The target is a DUF6966 domain-containing protein: MKQTDIYTEALICLRSILLADHPEFQNWIDWLERDIEDWNQRREVAHHLQAYGGMSSFNDLPSMRGNHNYIFGFLKSVCYAFGHLYGKREGISPEALMEECLHDVEQAAYHPHKALNRAIAQHLVQGDLQENLDRL

The starting design is a 77-residue minibinder: MPEVEDIVEALIERVKELGDDLSDEQIDRFLDELVELARERGVSIDGVLFIAFFLAKDDGLVDLARRVPDFWAEQRR

The predicted pose of the binder on its target:
């Protein structure tokens, strides 16, 4: 059985998409590589969580190509949630973070990416999302 | 498709088939089944709960999405 680690798979896929679509952002590609090492070797997430703050943060990157753009955003949400879950962020619990993500759910009558969301989630659980990035 | 993928999707489809009148007990039963399977298969419990939350949010399953954070906190105690 393939070992499945959702956070690791998501980080690897973020790096893969960035390398393919915006290789000029070597600083963020290297940043993600360190994040992967930090988690795999030491179970540390603090370096990854620094990516989301301030001006010119990880959230300010230009759009990725095609479906990669949506997949990249989905995976950022995954990594952000797991980073805070594992990092014991001061002043906020994982429950409170999940509740911040819920406040728009009541308006979801239709989501144009339902099939893609399901495919991403299934491949994350399966541990083969990287191999399927260009098929989605 | 691997068995784990099928079960995550089947959880969501079973919740959708029960409609809007899900009790907390029904939701907890589905989440307990998901956690039990994750343990059995060596898959991250945190991973499957987050995916269930994300899929519930994507499909507009408000009661499931709202329950997942509290259920998750209870699992970590």
């Amino acid at each position: 059985m393939k070992q499945t680690d959702i956070y690791t798979e998501a980080l690897i896929c973020l790096r893969s998409i960035l390398l393919a679509d915006h290789p000029e952002f070597q600083n963020w590609i290297d940043w993600l590589e360190r994040d992967i090492e930090d988690w795999n070797q030491r179970r540390e997430v603090a370096h990854h969580l620094q990516a989301y703050g301030g001006m010119s943060s990880f959230n300010d990157l230009p759009s990725m190509r095609g479906n990669h753009n949506y997949i990249f955003g989905f995976l950022k949400s995954v990594c952000y949630a797991f980073g805070h879950l594992y990092g014991k962020r001061e002043g906020i619990s994982p429950e409170a973070l999940m509740e911040e993500c819920l406040h728009d759910v009541e308006q979801a009558a239709y989501h144009p990416h339902k099939a893609l969301n399901r495919a991403i989630a299934q491949h994350l659980v399966q541990g083969d999302l990287q191999e399927n990035l260009d098929r989605l | 498709m691997p068995e784990v993928e099928d079960i995550v999707e089947a959880l969501i489809e079973r919740v959708k088939e029960l409609g809007d009148d899900l009790s907390d007990e029904q939701i907890d039963r589905f989440l307990d089944e998901l956690v039990e399977l994750a343990r059995e298969r060596g898959v991250s419990i945190d991973g499957v709960l987050f995916i269930a939350f994300f899929l519930a949010k994507d499909d507009g399953l408000v009661d499931l999405a709202r329950r997942v954070p509290d259920f998750w906190a209870e699992q970590r105690r």

The site is mostly helical. At the start, binder helix 3 lays F50, I51, F53 and F54 on a hydrophobic surface that includes target F74, V78, F82, M98, L102, A121 and V125. Binder helix 4 extends toward target L85, while helix 1 runs past the more polar target R118 and Q122. Nothing here is measured: every structure and every outcome is a prediction.

The first trial is R41H+D46F, and under it the predicted interface becomes weaker. Binder R41, in helix 2, has no lasting contact with the target, and D46, in helix 3, only grazes target F82 and Y86. A phenylalanine beside those rings looks reasonable, but the variant cannot be placed reliably, so contacts do not explain the loss. Both replacements are dropped.

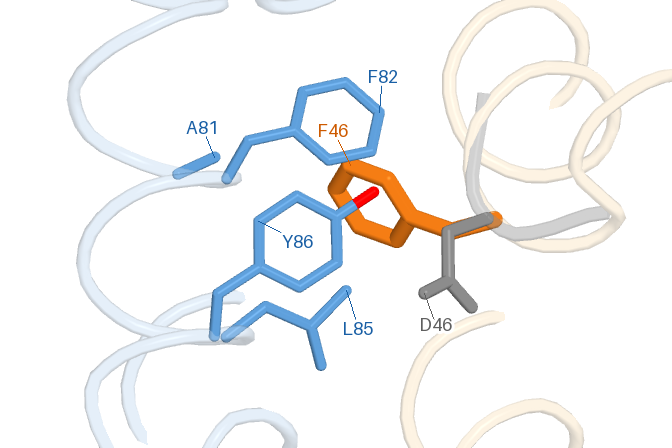
D46F laid onto the earlier pose, with the old side chain gray, the new one orange and target A81, F82, L85 and Y86 blue. In every panel, a dashed line is a polar contact in that particular model; the text goes by what most predictions agree on, which may be fewer bonds.

When it comes to D58E+A73M, modelled binding stays about where it was. Binder D58, in helix 3, rests against target K114, and A73, in helix 4, against target E95. Both side chains get longer, but the binding mode is too uncertain to say what they reach. The starting design stays.

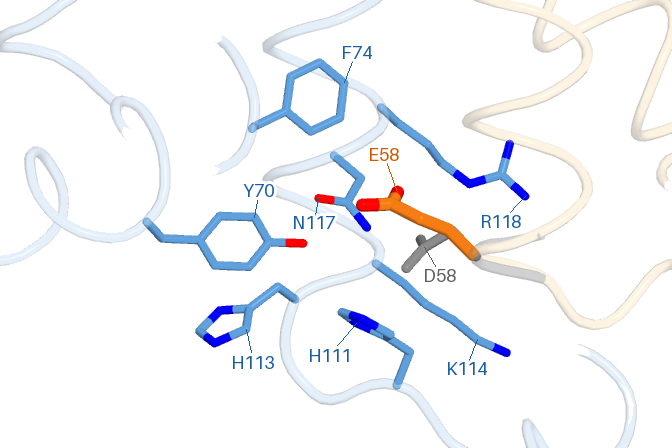
D58E laid onto the earlier pose, near target H111, K114, N117 and R118.

Next is F50Y, and predicted binding worsens. Binder F50 sits among target V78, A81, F82 and M98, all nonpolar. The variant has no dependable pose, but tyrosine adds only a hydroxyl, so a fair inference is that this pocket lacks either the room or a hydrogen-bond partner for it. F50 stays.

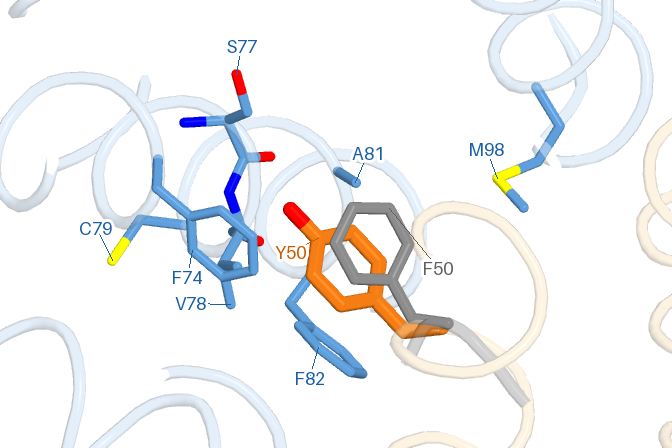
F50Y overlaid on the earlier pose, among target V78, A81, F82 and M98.

For I51V+F53N, the computed verdict is a loss. Binder I51 covers target A121 and V125, and F53 lies on target L102. Valine trims one contact and asparagine swaps a ring for a small polar group, so lost hydrophobic burial is plausible. With no trustworthy structure, neither replacement can be singled out, and neither is kept.

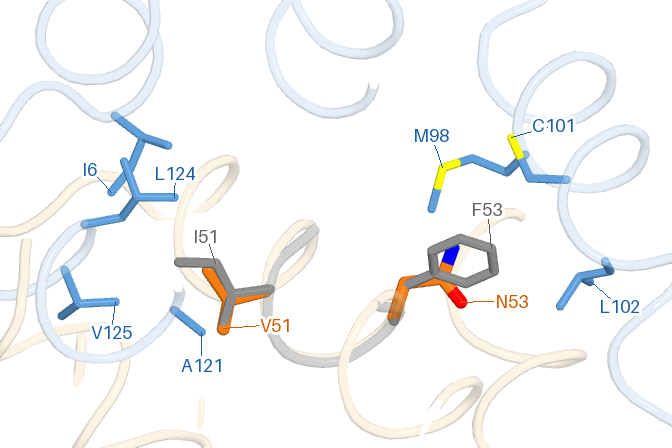
I51V+F53N laid onto the earlier pose, with target L102, A121 and V125.

Consider D58Q. Relative to the best design so far, predicted affinity is raised. Where the aspartate simply leans on target K114, glutamine keeps that contact and adds hydrogen bonds involving both its own backbone and that of K114. An amide can donate to a backbone carbonyl and a carboxylate cannot, which may explain the gain. Binder F53 and F54 also pick up target V105 and A108, respectively. D58Q is carried forward.

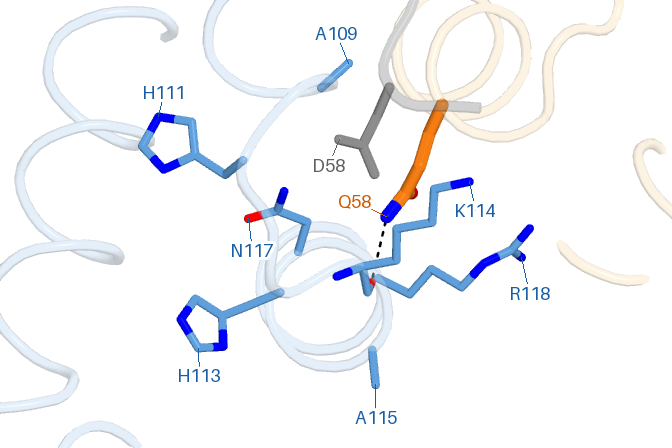
D58Q beside target A109, K114, N117 and R118.

When F50L+F53T is introduced into the best design so far, modelled binding is weakened. In that design binder F50 contacts target I6, V78, F82 and V105, and F53 contacts target L102 and V105. The smaller side chains probably fill this broad surface less well, though the variant's placement is unresolved. Both phenylalanines stay.

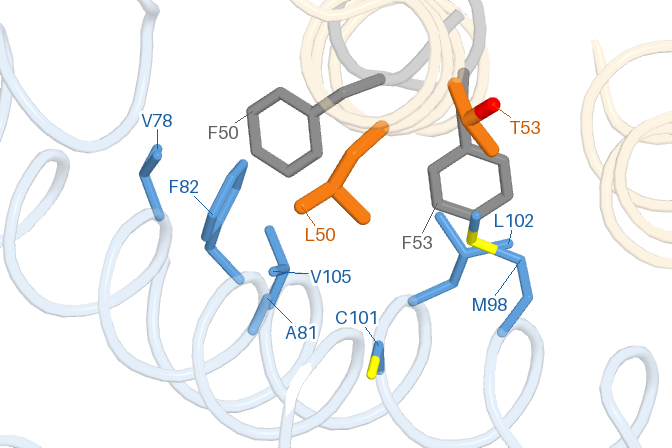
F50L+F53T with target V78, F82, L102 and V105.

Under R76I, the predicted interface becomes stronger. Binder R76, in the loop after helix 4, lies against target L85, and isoleucine touches both L85 and P94. These partners are nonpolar, so a branched hydrocarbon likely suits them better than a flexible, charged side chain. Elsewhere, binder Q58 gains target R118 while binder F53 loses target V105. The replacement is kept.

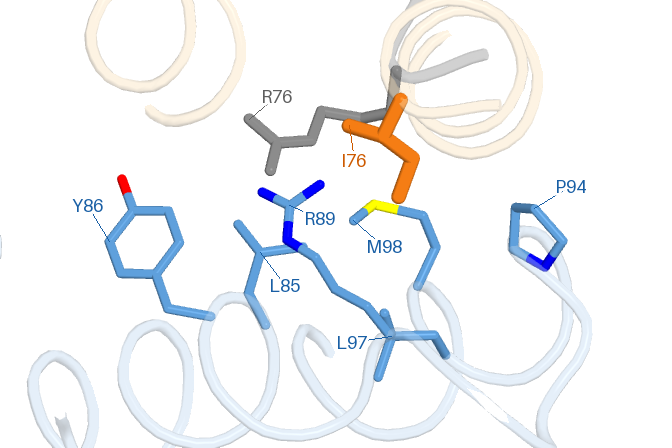
R76I near target L85, Y86 and P94.

As for I51Y+P69L, computed binding gets better. Binder Y51 covers the same target A121, Q122 and V125 as isoleucine, with a broader face. In helix 4, P69 touches target L102, whereas leucine meets target M98 and E99, and losing a proline may also steady the helix.

Among other adjustments, binder E5 gains a hydrogen bond to target Q126 and binder R66 a salt bridge to target E99, while binder W72 leaves target L102. The credit cannot be divided, and both replacements go forward.

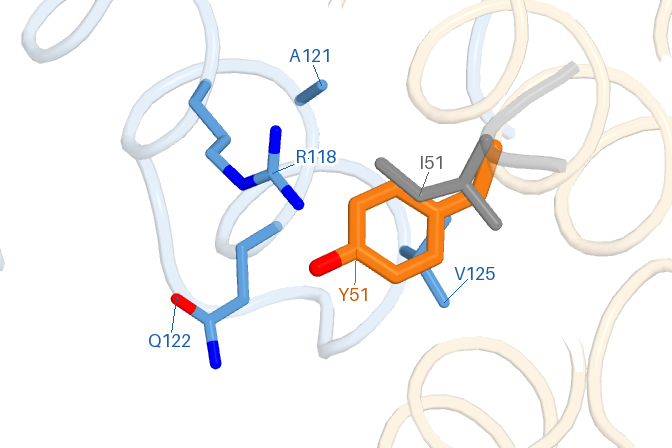
I51Y against target R118, A121, Q122 and V125.

Next is E5I+G47N, and predicted binding improves. In helix 1, binder I5 gives up the glutamate's hydrogen bond to target Q126 but lies across target Q122, V125 and Q126. In helix 3, G47 hardly reaches target I6 and V125, whereas asparagine hydrogen-bonds to the backbone of target T4, I6 and V125 and rests on D5 and I6.

The binder also shifts. Its E9 finds target Q122, and its F50 trades target F82, L102 and V105 for F74. The gain could come from either side chain or from the new seating. Both replacements are kept.

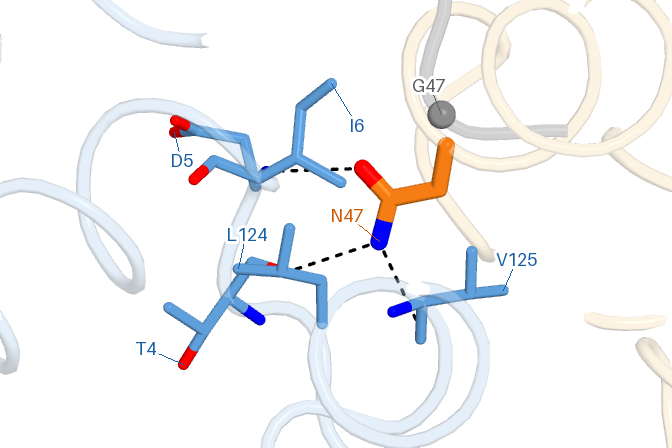
G47N with target T4, D5, I6 and V125.

For V43L, the computed verdict is neutral. Binder V43, in the loop before helix 3, only brushes target K2 and Q3, and leucine makes no persistent contact. Binder V4 gains target V125 while D46 and N47 shed some contacts, apparently with little net effect. V43 stays.

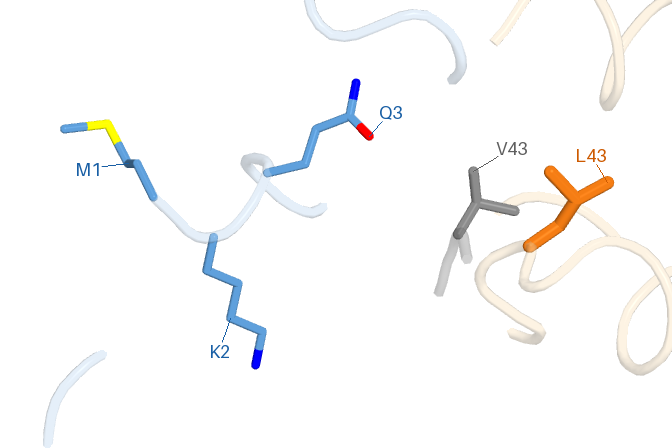
V43L near target M1, K2 and Q3.

Consider D24E+A65V. Expected affinity rises above that of the best design so far. Binder position 24, in helix 2, has no stable target contact with either residue. In helix 4, valine reaches target V105, which alanine does not. The pose shifts again, bringing binder F50 back to target F82, F53 to target C101 and M1 to target Q126, while N47 loses target T4 and D5. The new hydrophobic contact is a plausible cause, but it is not tested alone. Both replacements go forward.

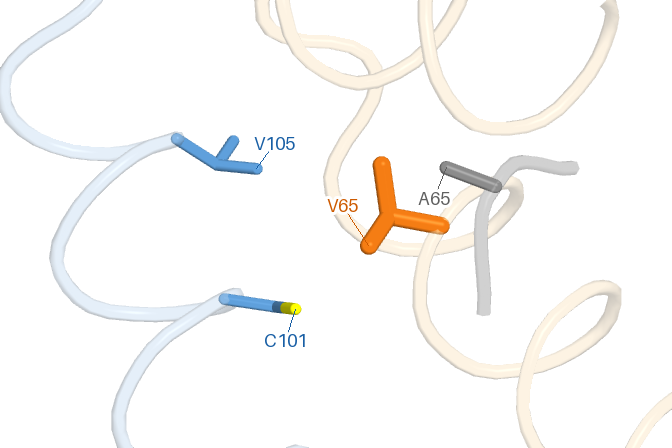
A65V beside target C101 and V105.

When F54V+Q58E is introduced, predicted binding is left essentially unchanged. Binder F54 spans target F74, N117, R118 and A121, and valine retains only F74 and A121. Binder E58 loses the bond to the backbone of target K114 but hydrogen-bonds to target H111 and N117, while binder Y51 and L55 settle against target R118. Gains and losses may cancel. The pair is not adopted.

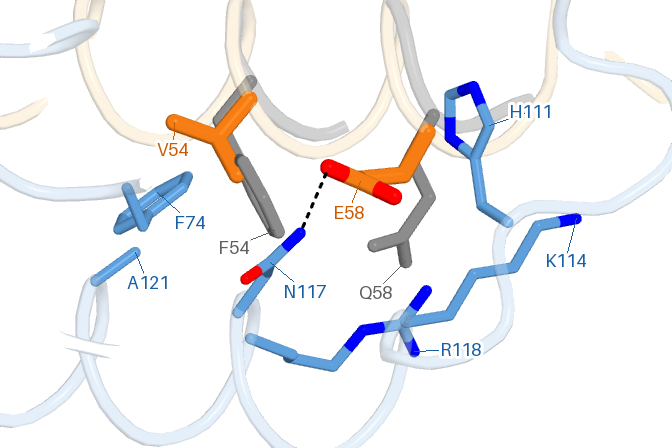
F54V+Q58E with target F74, H111, K114, N117 and A121.

Under Q58D, the modelled interface becomes weaker. This restores the binder's original aspartate, which still touches target K114 and bonds to it through its own backbone, but loses the hydrogen bond to the K114 backbone. Binder L69 also loses target L97. The result supports the idea that glutamine's reach and donor group matter here, and Q58 stays.

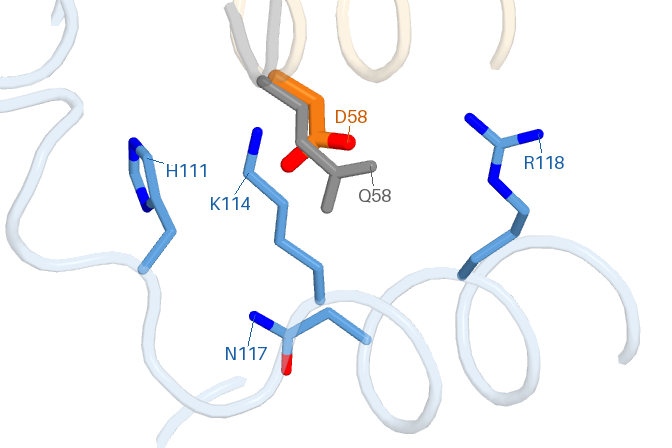
Q58D beside target H111, K114, N117 and R118.

When it comes to N47L, predicted binding stays about level. By now binder N47 touches target I6 and hydrogen-bonds to the backbone of target V125. Leucine makes nonpolar contact with both, which perhaps makes up for the missing bond. N47 is retained.

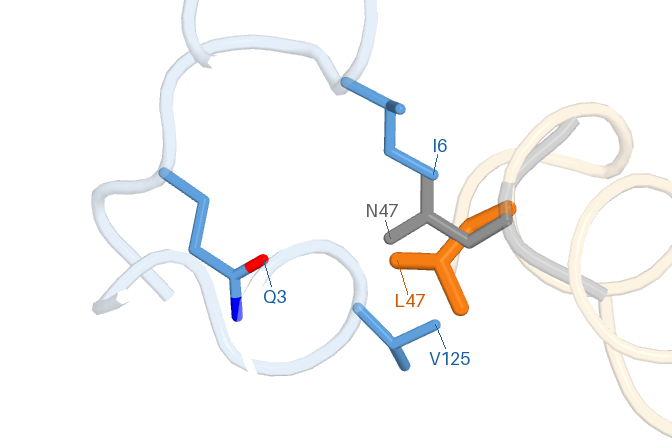
N47L with target Q3, I6 and V125.

Next is K57G+Q58D, and computed binding worsens sharply. Binder K57, in helix 3, lays its hydrocarbon stem on target C101 and V105 and forms a salt bridge with target D104. Glycine can do neither and tends to loosen helices. The binder adopts a different pose, with G57 just skimming target G66 and N67 and D58 paired with target R65. Q58D alone costs less, so losing the lysine probably adds to the damage. Neither replacement is kept.

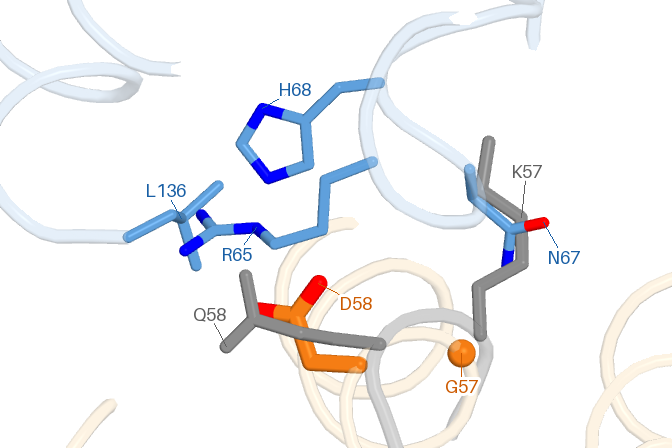
K57G+Q58D with the old binder laid onto the new pose, near target R65, N67, H68 and L136.

For M1Q+R66W, the predicted verdict is a loss. Binder M1 covers target V125 and Q126, and glutamine holds neither. Binder R66, in helix 4, rests on target M98, whereas tryptophan only grazes target E95 and E99, acidic neighbours that may prefer a positive charge. Either replacement could be responsible, and both are dropped.

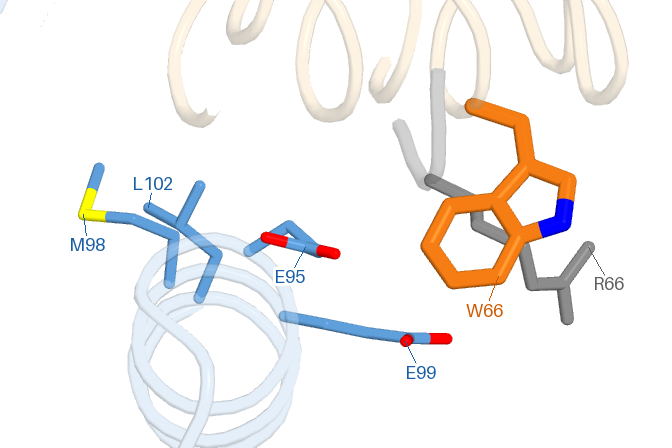
R66W near target E95, M98, E99 and L102.

Consider A73M on its own. Predicted affinity is neither clearly raised nor lowered. The backbone of binder A73 now hydrogen-bonds to target K88. Methionine preserves that bond and adds contact with target L85 and P94, so the contacts do not explain why nothing is gained. A73 stays.

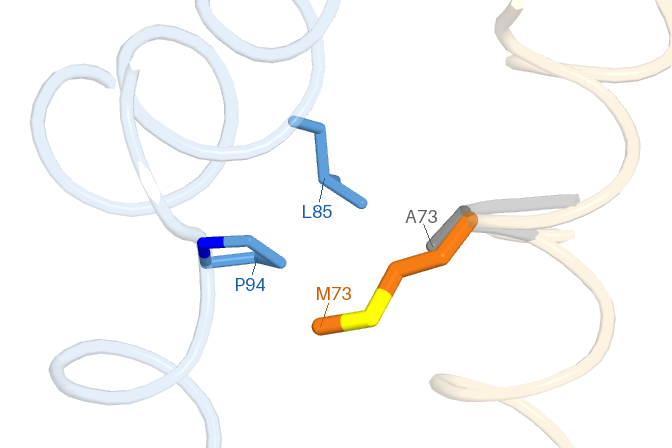
A73M beside target L85 and P94.

The best design overall carries E5I+D24E+G47N+I51Y+D58Q+A65V+P69L+R76I. It is predicted to bind far better than the start, and its interface is modelled with confidence.

Its sequence is: MPEVIDIVEALIERVKELGDDLSEEQIDRFLDELVELARERGVSIDNVLFYAFFLAKQDGLVDLVRRVLDFWAEQIR

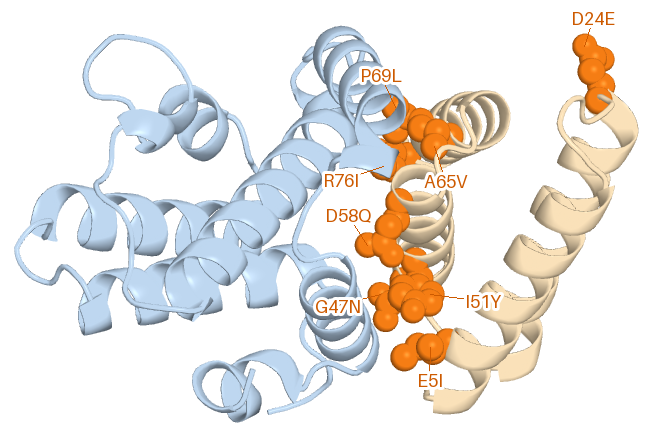
The whole final complex, with the target pale blue, the binder pale orange and the side chains that differ from the start as orange spheres.

Against this target, the predictions favor an aromatic centre on binder helix 3. That means F50 among target I6, V78, F82 and L124, Y51 over target A121, Q122 and V125, F53 on target C101, and F54 on target F74, although valine at 54 is tolerated alongside E58. Beside this centre, they favor long polar side chains: a lysine at 57 that covers target V105 and pairs with D104, and a glutamine at 58 that reaches the backbone of target K114. Binder position 47 does about equally well with asparagine or leucine.

On the flanks, the favored designs extend nonpolar contact, with binder M1 and I5 on target V125, V65 on target V105, and L69, W72 and I76 around target L85. Of these, only I76 is tested alone. Binder E9 adds a salt bridge to target R118.

The predictions argue against tyrosine at binder position 50, aspartate at 58, paired replacements that shrink F53 along with residue 50 or 51, and above all glycine at 57 together with that aspartate. They also give no reason to add bulk at the rim for its own sake: L43 and M73 are neutral, and the pairs containing F46 or W66 fare worse.